Side-chain recognition between a nanobody and a lasso peptide biosynthesis B2 protein

The target is the lasso peptide biosynthesis B2 protein from Sphingobium: MSMQLRPGLVHAICQDDIILLDLEQDRYFAVPRVLHGSFLRVVAAGEQNAADLAALADLLGPAGLQPGSPQADSRTDRPQAVEGKLPCQQQSAGGALFARALLLRAYAIAWLRIAPLDRVIGRLEARKRNLKKSRTDQVKAGLVAQAFARTGPFFPTDDRCLSISTALMMAMLDRDIPATLVIGVRTAPFSAHCWVQLDGLLVNDDLETARSFSPILAV

The starting binder is a 120-residue nanobody: QVQLQESGGGLVQAGGSLRLSCAASGSFDRIKLIDWDRQAPGKQRELVATIFKSGLPAYADSVKGRFTISRDNAKNTVYLQMNSLKPEDTAVYYCNAWVFRGNVLMPHYWGQGTQVTVSS

Here is the predicted structure of the unmutated complex.
Amino acid sequence: MSMQLRPGLVHAICQDDIILLDLEQDRYFAVPRVLHGSFLRVVAAGEQNAADLAALADLLGPAGLQPGSPQADSRTDRPQAVEGKLPCQQQSAGGALFARALLLRAYAIAWLRIAPLDRVIGRLEARKRNLKKSRTDQVKAGLVAQAFARTGPFFPTDDRCLSISTALMMAMLDRDIPATLVIGVRTAPFSAHCWVQLDGLLVNDDLETARSFSPILAV
Amino acid sequence: QVQLQESGGGLVQAGGSLRLSCAASGSFDRIKLIDWDRQAPGKQRELVATIFKSGLPAYADSVKGRFTISRDNAKNTVYLQMNSLKPEDTAVYYCNAWVFRGNVLMPHYWGQGTQVTVSS
Repeated sequence: MSMQLRPGLVHAICQDDIILLDLEQDRYFAVPRVLHGSFLRVVAAGEQNAADLAALADLLGPAGLQPGSPQADSRTDRPQAVEGKLPCQQQSAGGALFARALLLRAYAIAWLRIAPLDRVIGRLEARKRNLKKSRTDQVKAGLVAQAFARTGPFFPTDDRCLSISTALMMAMLDRDIPATLVIGVRTAPFSAHCWVQLDGLLVNDDLETARSFSPILAV
Repeated sequence: QVQLQESGGGLVQAGGSLRLSCAASGSFDRIKLIDWDRQAPGKQRELVATIFKSGLPAYADSVKGRFTISRDNAKNTVYLQMNSLKPEDTAVYYCNAWVFRGNVLMPHYWGQGTQVTVSS
């Protein structure tokens, strides 16, 4: 029987570092180097032995590893590589879409303060899974992105890429656009970043910045 | 905030023993684990030993059976007992402490190091 990370734990390999994100506790932690071998054997290679499992239990907690199904975990699927930016729209986004973007940004800030990240991510996953008429529409996506770009002066104390990206993801899903919200990490020094992409096109953020991160979660 | 001070280094003959200490001040209870690393001149820093808050130790293969890591919670100190020392063990030894800073657990605090020299 192979063991795997519980659904609320996701990981990325960043050069020489292994980084975990605990979505239930909204915490990042590096795997100590002494445990890299055990982690890779169990989590990446699917090997099982009692010594490796015992060593990982101190890091992950008693419920951190669970018996796996052979099904892939969609949270750890790699998103399409970002290779460009969403084309600029010549049309101006309407005032209603701009007002919606303001409301969604405020909502996302509040939601992320009061709810566990796992619940926020789970809601976005469920909404995306339940899109009835999803289709890639670069024009609609471009108008949403334009509306969100105008909201910055109204949130001068909110630099959080997660709240902006969550709001943007909600706006995309409201319009039946199957965008992907990505959380990425890098090390030396550690940082985390969050963006939205449509296939391989970056909806928000700087292309060079987004490409410098290793995805740890994709919705 | 955690501050770490290594001590116990020095010059010793091959086959001898030394005990290194890593004294922590500040928030010792917040430390999840402490590593001992070493760096010899011209070489990359390498892991030597780890002790978790639970007391569980782990060792690099090169020191297994010769080194013992332990902790004394009453003194807020971690020890590295080094026996059967070899000239290859010559290095600056560093301790580092893993704590959460914000929501990130990583080795945020490092000592200044203590020199161990093993003569043949």

Numbering is sequential along each chain, not by an antibody scheme. All structures are computed, and every statement about binding is a prediction drawn from a modelled interface, not a measurement.

The site has two parts. The binder's CDR3 loop pairs with a target strand through backbone hydrogen bonds to Tyr28 and Ala30, with side chains lying against target Arg27, Phe29 and Phe190. Beyond the strand, target Pro32 leads into a helical patch containing Val34 and Leu35, with Asp58 and Leu59 nearby. This part faces CDR1, CDR2 and framework Leu47.

The first step combines L33F, T50G and S54T, and predicted affinity increases. Binder Phe33 keeps the leucine's contact with target Pro32 and reaches Val34, which position 50 gives up on becoming glycine. Binder Thr54 packs against and hydrogen-bonds to target Asp58, which serine only grazes, and binder Phe52 gains target Asp58 and Leu59. The credit cannot be divided, and all three replacements enter the running best.

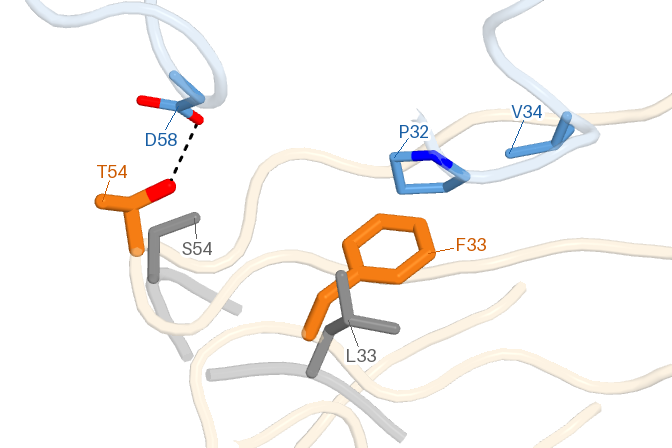
L33F and S54T beside target Pro32, Val34 and Asp58, with old side chains gray, new ones orange and target residues blue. Here and below, any dashes link polar atoms that lie close in one sampled model; a bond that most other predictions lack is treated as absent in the text.

With T54Y and V104R, predicted affinity is far lower. In the running best, binder Thr54 bonds to target Asp58, and binder Val104 rests against target Tyr28 and Phe190. The variant cannot be placed reliably. A long, charged arginine may suit that aromatic surface poorly, though the tyrosine could also be responsible.

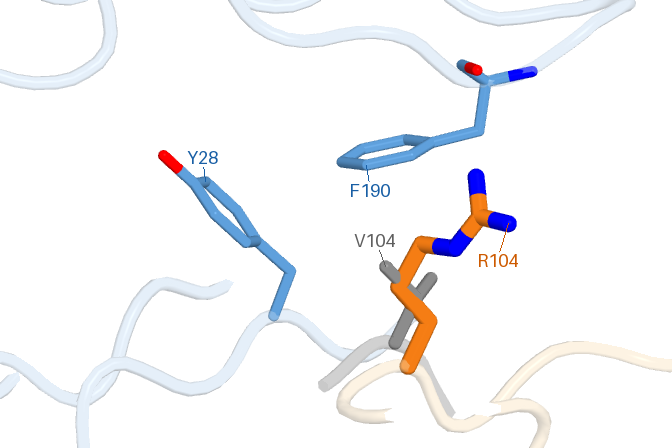
V104R with target Tyr28 and Phe190.

F52Y alone is computed to be unfavorable. Either ring contacts target Leu35, Asp58 and Leu59, so the contacts do not explain the difference. One possibility is that the added hydroxyl is costly to bury near the leucines. The binder keeps Phe52.

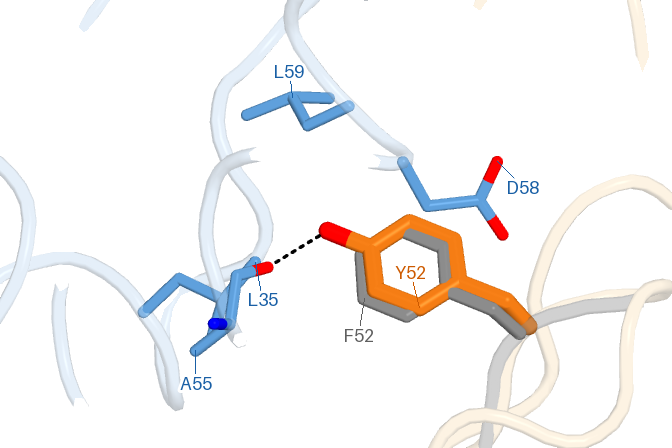
F52Y among target Leu35, Ala55, Asp58 and Leu59.

The pair A58L and L105I makes a much poorer predicted binder, with no dependable docked structure. Beforehand, binder Ala58 touches target Val34, while binder Leu105 lies on target Phe29 and bonds to the backbone of Tyr28 and Ala30. Isoleucine branches closer to the backbone and might disturb this pairing, but neither replacement is tested alone.

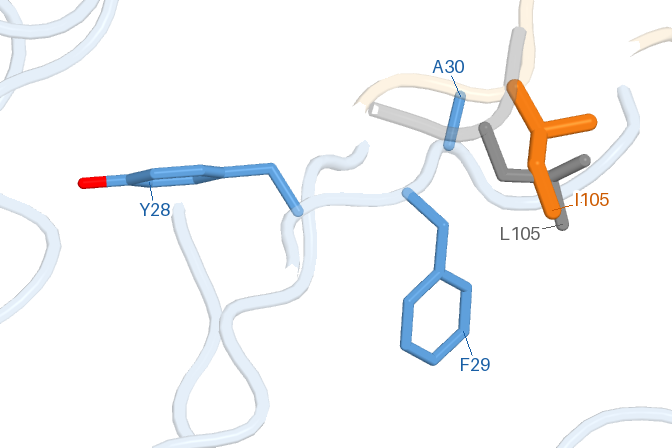
L105I beside target Tyr28, Phe29 and Ala30.

Next come F33L, D35G and F100L, which are predicted to diminish binding sharply. They remove the rings that meet target Pro32, Val34 and Arg27, and the binder's placement becomes uncertain. Binder Asp35 has no lasting target contact, so any effect of glycine there is probably indirect, perhaps through the nanobody's own structure.

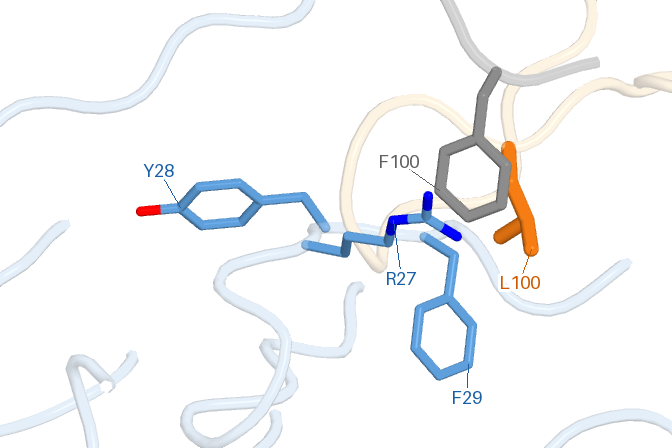
F100L, overlaid on the earlier design's pose, with target Arg27, Tyr28 and Phe29.

When G50K, F52Y and L105A are made together, predicted affinity decreases steeply. No trustworthy complex emerges, and each replacement is suspect. Tyr52 is already computed to be unfavorable, lysine brings bulk and charge near a largely nonpolar patch, and alanine removes most of the side chain that covers target Phe29.

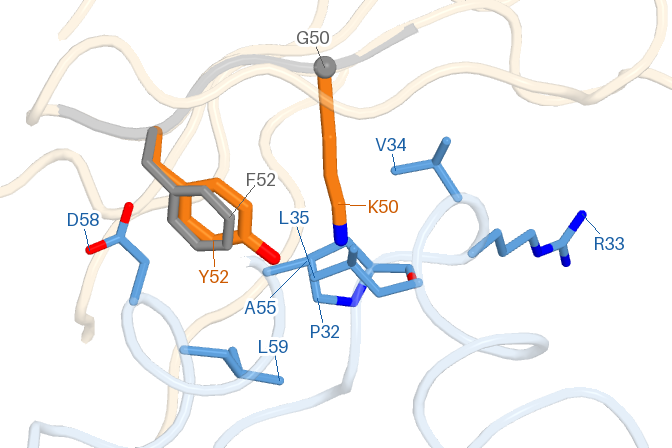
F52Y and G50K, overlaid on the earlier design's pose, with target Pro32, Val34, Leu35, Asp58 and Leu59.

A step with L56I, W98Y and N103G is computed to be strongly unfavorable. In the running best, binder Leu56 only brushes the helix around target Asp58, whereas binder Trp98 spans target Ala30, Val31 and Pro32, and binder Asn103 engages target Asp26, Arg27 and Tyr28. A smaller ring and a more flexible loop could loosen CDR3, but the model is too uncertain to show this.

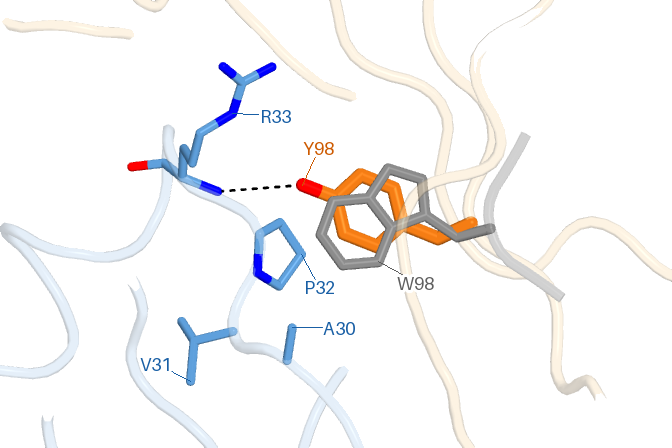
W98Y with target Ala30, Val31, Pro32 and Arg33.

The single replacement G50I gives a poorer predicted binder. Isoleucine reaches target Pro32 and Val34, which glycine does not, but binder Trp98 loses target Val31, and binder Met106 loses target Ala30 and Phe190. Filling this space appears to shift CDR3, so that a local gain costs packing elsewhere.

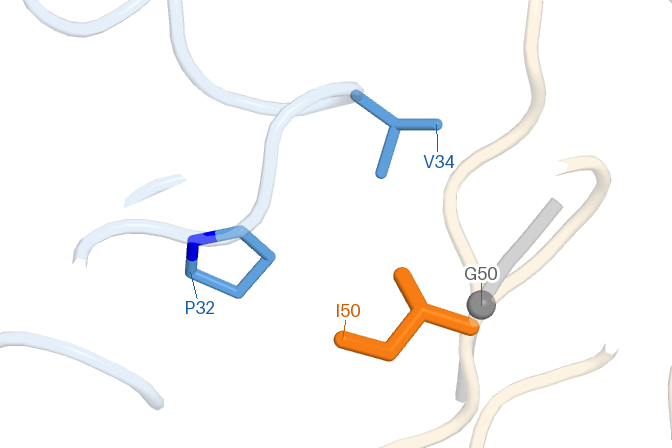
G50I beside target Pro32 and Val34.

For G50S with L105A, predicted affinity is much lower, and the complex has no well-defined arrangement. Serine adds a small polar group where the binder has no steady contact, while alanine again cuts back the side chain on target Phe29. That recurrence suggests binder Leu105 matters, although position 50 changes on both occasions.

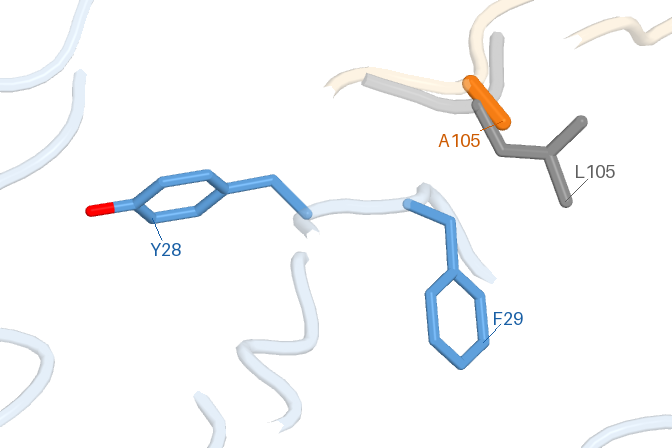
L105A with target Tyr28 and Phe29.

F100Y is predicted to boost binding, and it joins the running best. Both rings lie against target Arg27, and no new contact accounts for the gain. Tyrosine may suit this charged neighbor because it keeps a flat aromatic face while adding a polar edge.

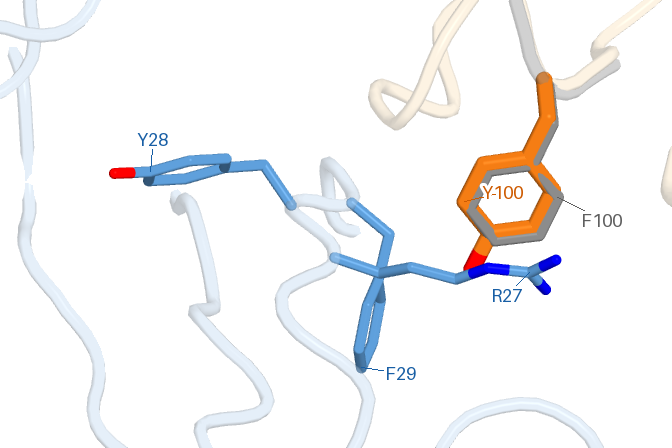
F100Y beside target Arg27, Tyr28 and Phe29.

G50T and T54S restore two starting residues, and predicted affinity decreases greatly. Serine lacks the methyl group of the threonine that sits on target Asp58, and threonine at binder position 50 might crowd the binder's Phe33. Both ideas are tentative, since the variant has no reliable placement even though the starting design accommodates these residues.

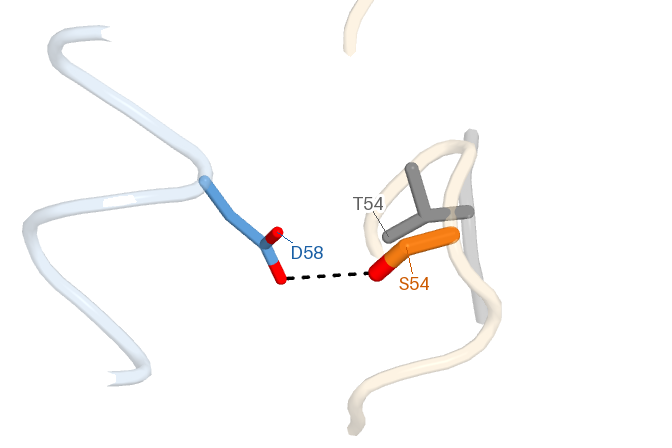
T54S with target Asp58.

Together, A58L and G102D are computed to be favorable, and both are carried forward. Binder Leu58 keeps alanine's contact with target Val34 and extends to Leu35. Binder position 102 makes no steady contact before or after, and binder Asn103 loses its hydrogen bond to the target Asp26 backbone. Broader nonpolar packing is a plausible cause, though the new charge may contribute. The result also points toward L105I as the liability in the earlier step with A58L.

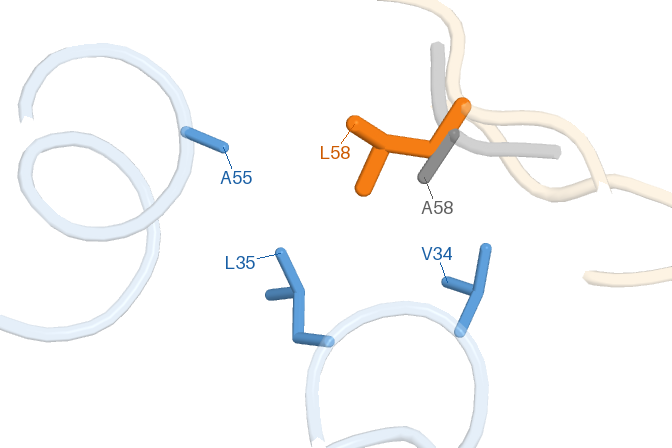
A58L beside target Val34, Leu35 and Ala55.

The combination of F52L, Y100L and L105Y is a far poorer predicted binder. It takes aromatic rings away from the target's helical patch and Arg27, and puts a larger, more polar side chain by target Phe29. Without a credible model of the complex, these effects cannot be separated.

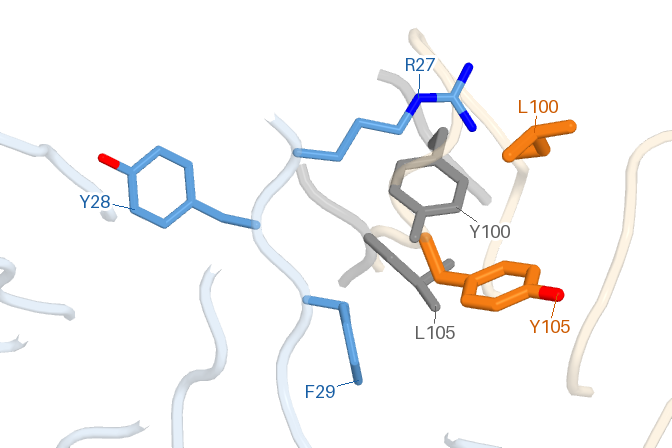
L105Y and Y100L, overlaid on the earlier design's pose, with target Arg27, Tyr28 and Phe29.

With F52L and L105F, predicted affinity is lower. Binder Phe105 preserves the backbone pairing and the contact with target Phe29. Binder Leu52 still meets target Asp58 and Leu59 but loses Leu35. Elsewhere, binder Leu56 loses a contact with target Asp58, while binder Phe33 regains target Val34, a contact that has lapsed in the running best. Thinner coverage of the helical patch may be the cost, although L105F could share the blame.

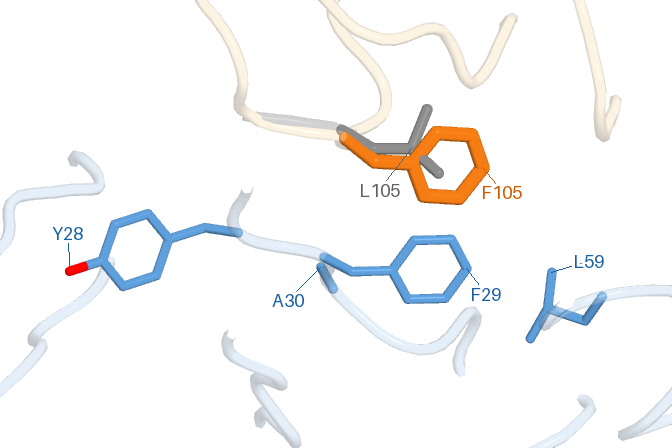
L105F with target Tyr28, Phe29, Ala30 and Leu59.

L58M is predicted to diminish binding. Methionine retains target Val34 and Leu35 and even adds Ala55, so lost contacts are not the explanation. Its flexible chain may be more costly to hold in place than the compact, branched leucine.

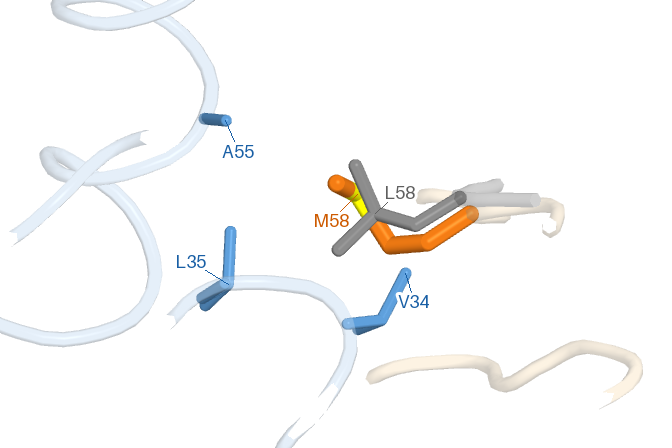
L58M among target Val34, Leu35 and Ala55.

Making Y100W, N103G and M106R is computed to be highly unfavorable. Binder Trp100 keeps target Arg27 and adds Phe29. Binder Gly103 holds the backbone bond to target Tyr28 but loses Arg27, and binder Arg106 only skims target Ala30 and Phe190, where methionine packs. Binder Lys32 gains target Leu59 and a hydrogen bond to the Asp58 backbone, and binder Phe33 gains target Val34. The losses along CDR3 appear to outweigh these additions.

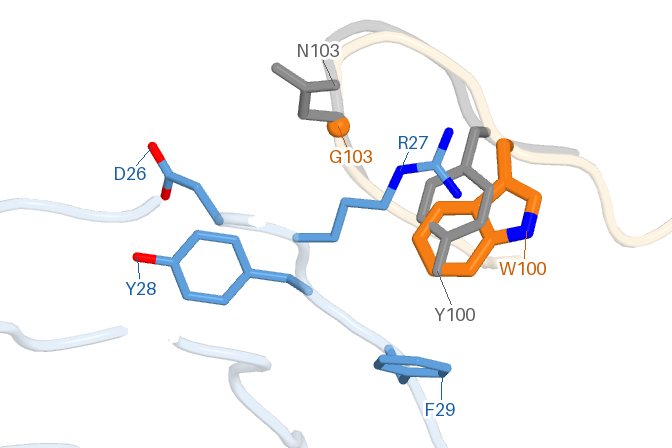
Y100W and N103G beside target Asp26, Arg27, Tyr28 and Phe29.

After T54K, predicted affinity is essentially unchanged, and the running best keeps threonine. Lysine forms no lasting salt bridge with target Asp58, and the contacts that binder Thr54 and Leu56 make there disappear. Those contacts therefore seem to contribute little in this setting.

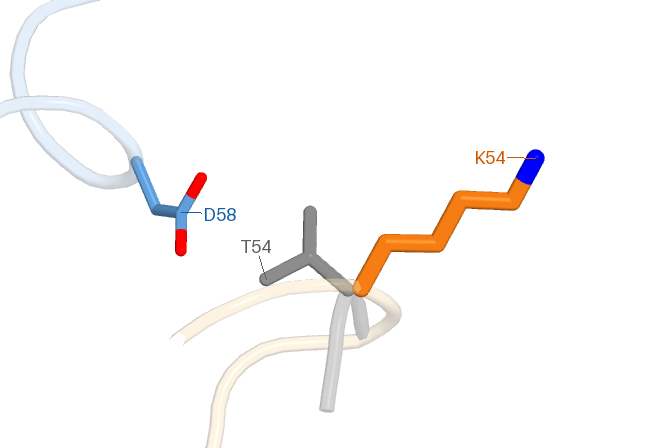
T54K with target Asp58.

With N103D and L105V, predicted affinity decreases sharply. Aspartate might seem a natural partner for target Arg27, against which the asparagine rests, but the variant finds no convincing position on the target. Valine is shorter than leucine and branches nearer the backbone, so it may cover target Phe29 less well. Both replaced residues pair with the target strand, and either change could be responsible.

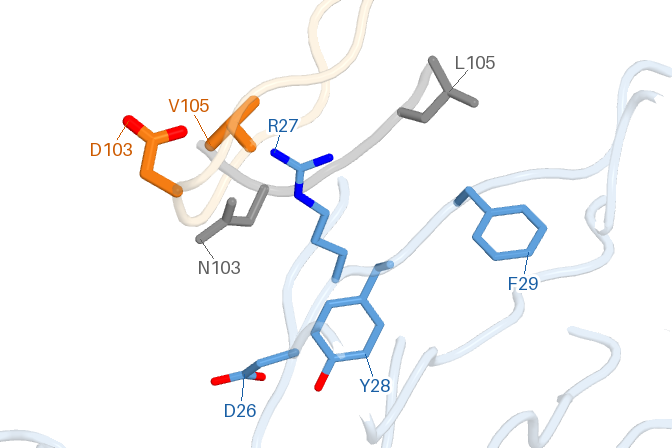
L105V and N103D, overlaid on the earlier design's pose, with target Asp26, Arg27, Tyr28 and Phe29.

The best design overall carries L33F, T50G, S54T, A58L, F100Y and G102D, and is a far better predicted binder than the starting nanobody: QVQLQESGGGLVQAGGSLRLSCAASGSFDRIKFIDWDRQAPGKQRELVAGIFKTGLPLYADSVKGRFTISRDNAKNTVYLQMNSLKPEDTAVYYCNAWVYRDNVLMPHYWGQGTQVTVSS

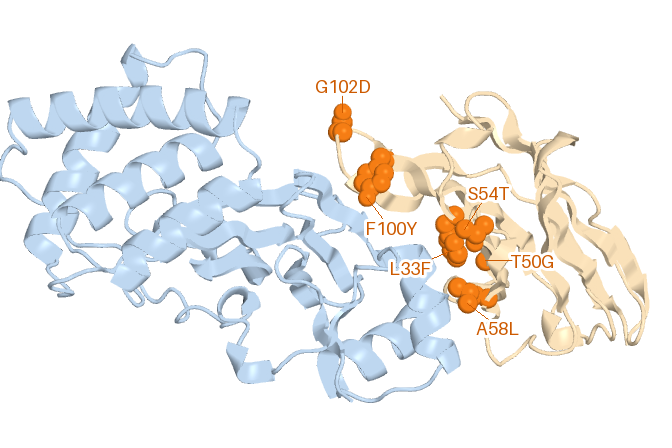
The whole final complex, with the target pale blue, the binder pale orange and side chains that differ from the start as orange spheres.

Along the target strand, the predictions favor a CDR3 that pairs through the backbone of binder Asn103 and Leu105 and covers the adjoining surface. Binder Trp98 spans target Ala30 to Pro32, while nonpolar Val104 and Met106 meet target Phe190. Tyrosine is preferred to phenylalanine at binder position 100, against target Arg27. Leucine is the safest choice at binder position 105, since every variant that replaces it is a poorer predicted binder, though always with other changes present.

At the helical patch, the predictions favor fitted nonpolar side chains: binder Phe33 on target Pro32, binder Phe52 on target Leu35 and Leu59, and binder Leu58 on target Val34 and Leu35, with glycine leaving room at binder position 50. The hydrogen bond from binder Thr54 appears dispensable. The changes to avoid are bulk at binder position 50, a hydroxyl on the ring at 52, methionine at 58 and, less certainly, arginine facing target Phe190. Extra contacts alone do not ensure higher predicted affinity, particularly when they come at the expense of CDR3 packing.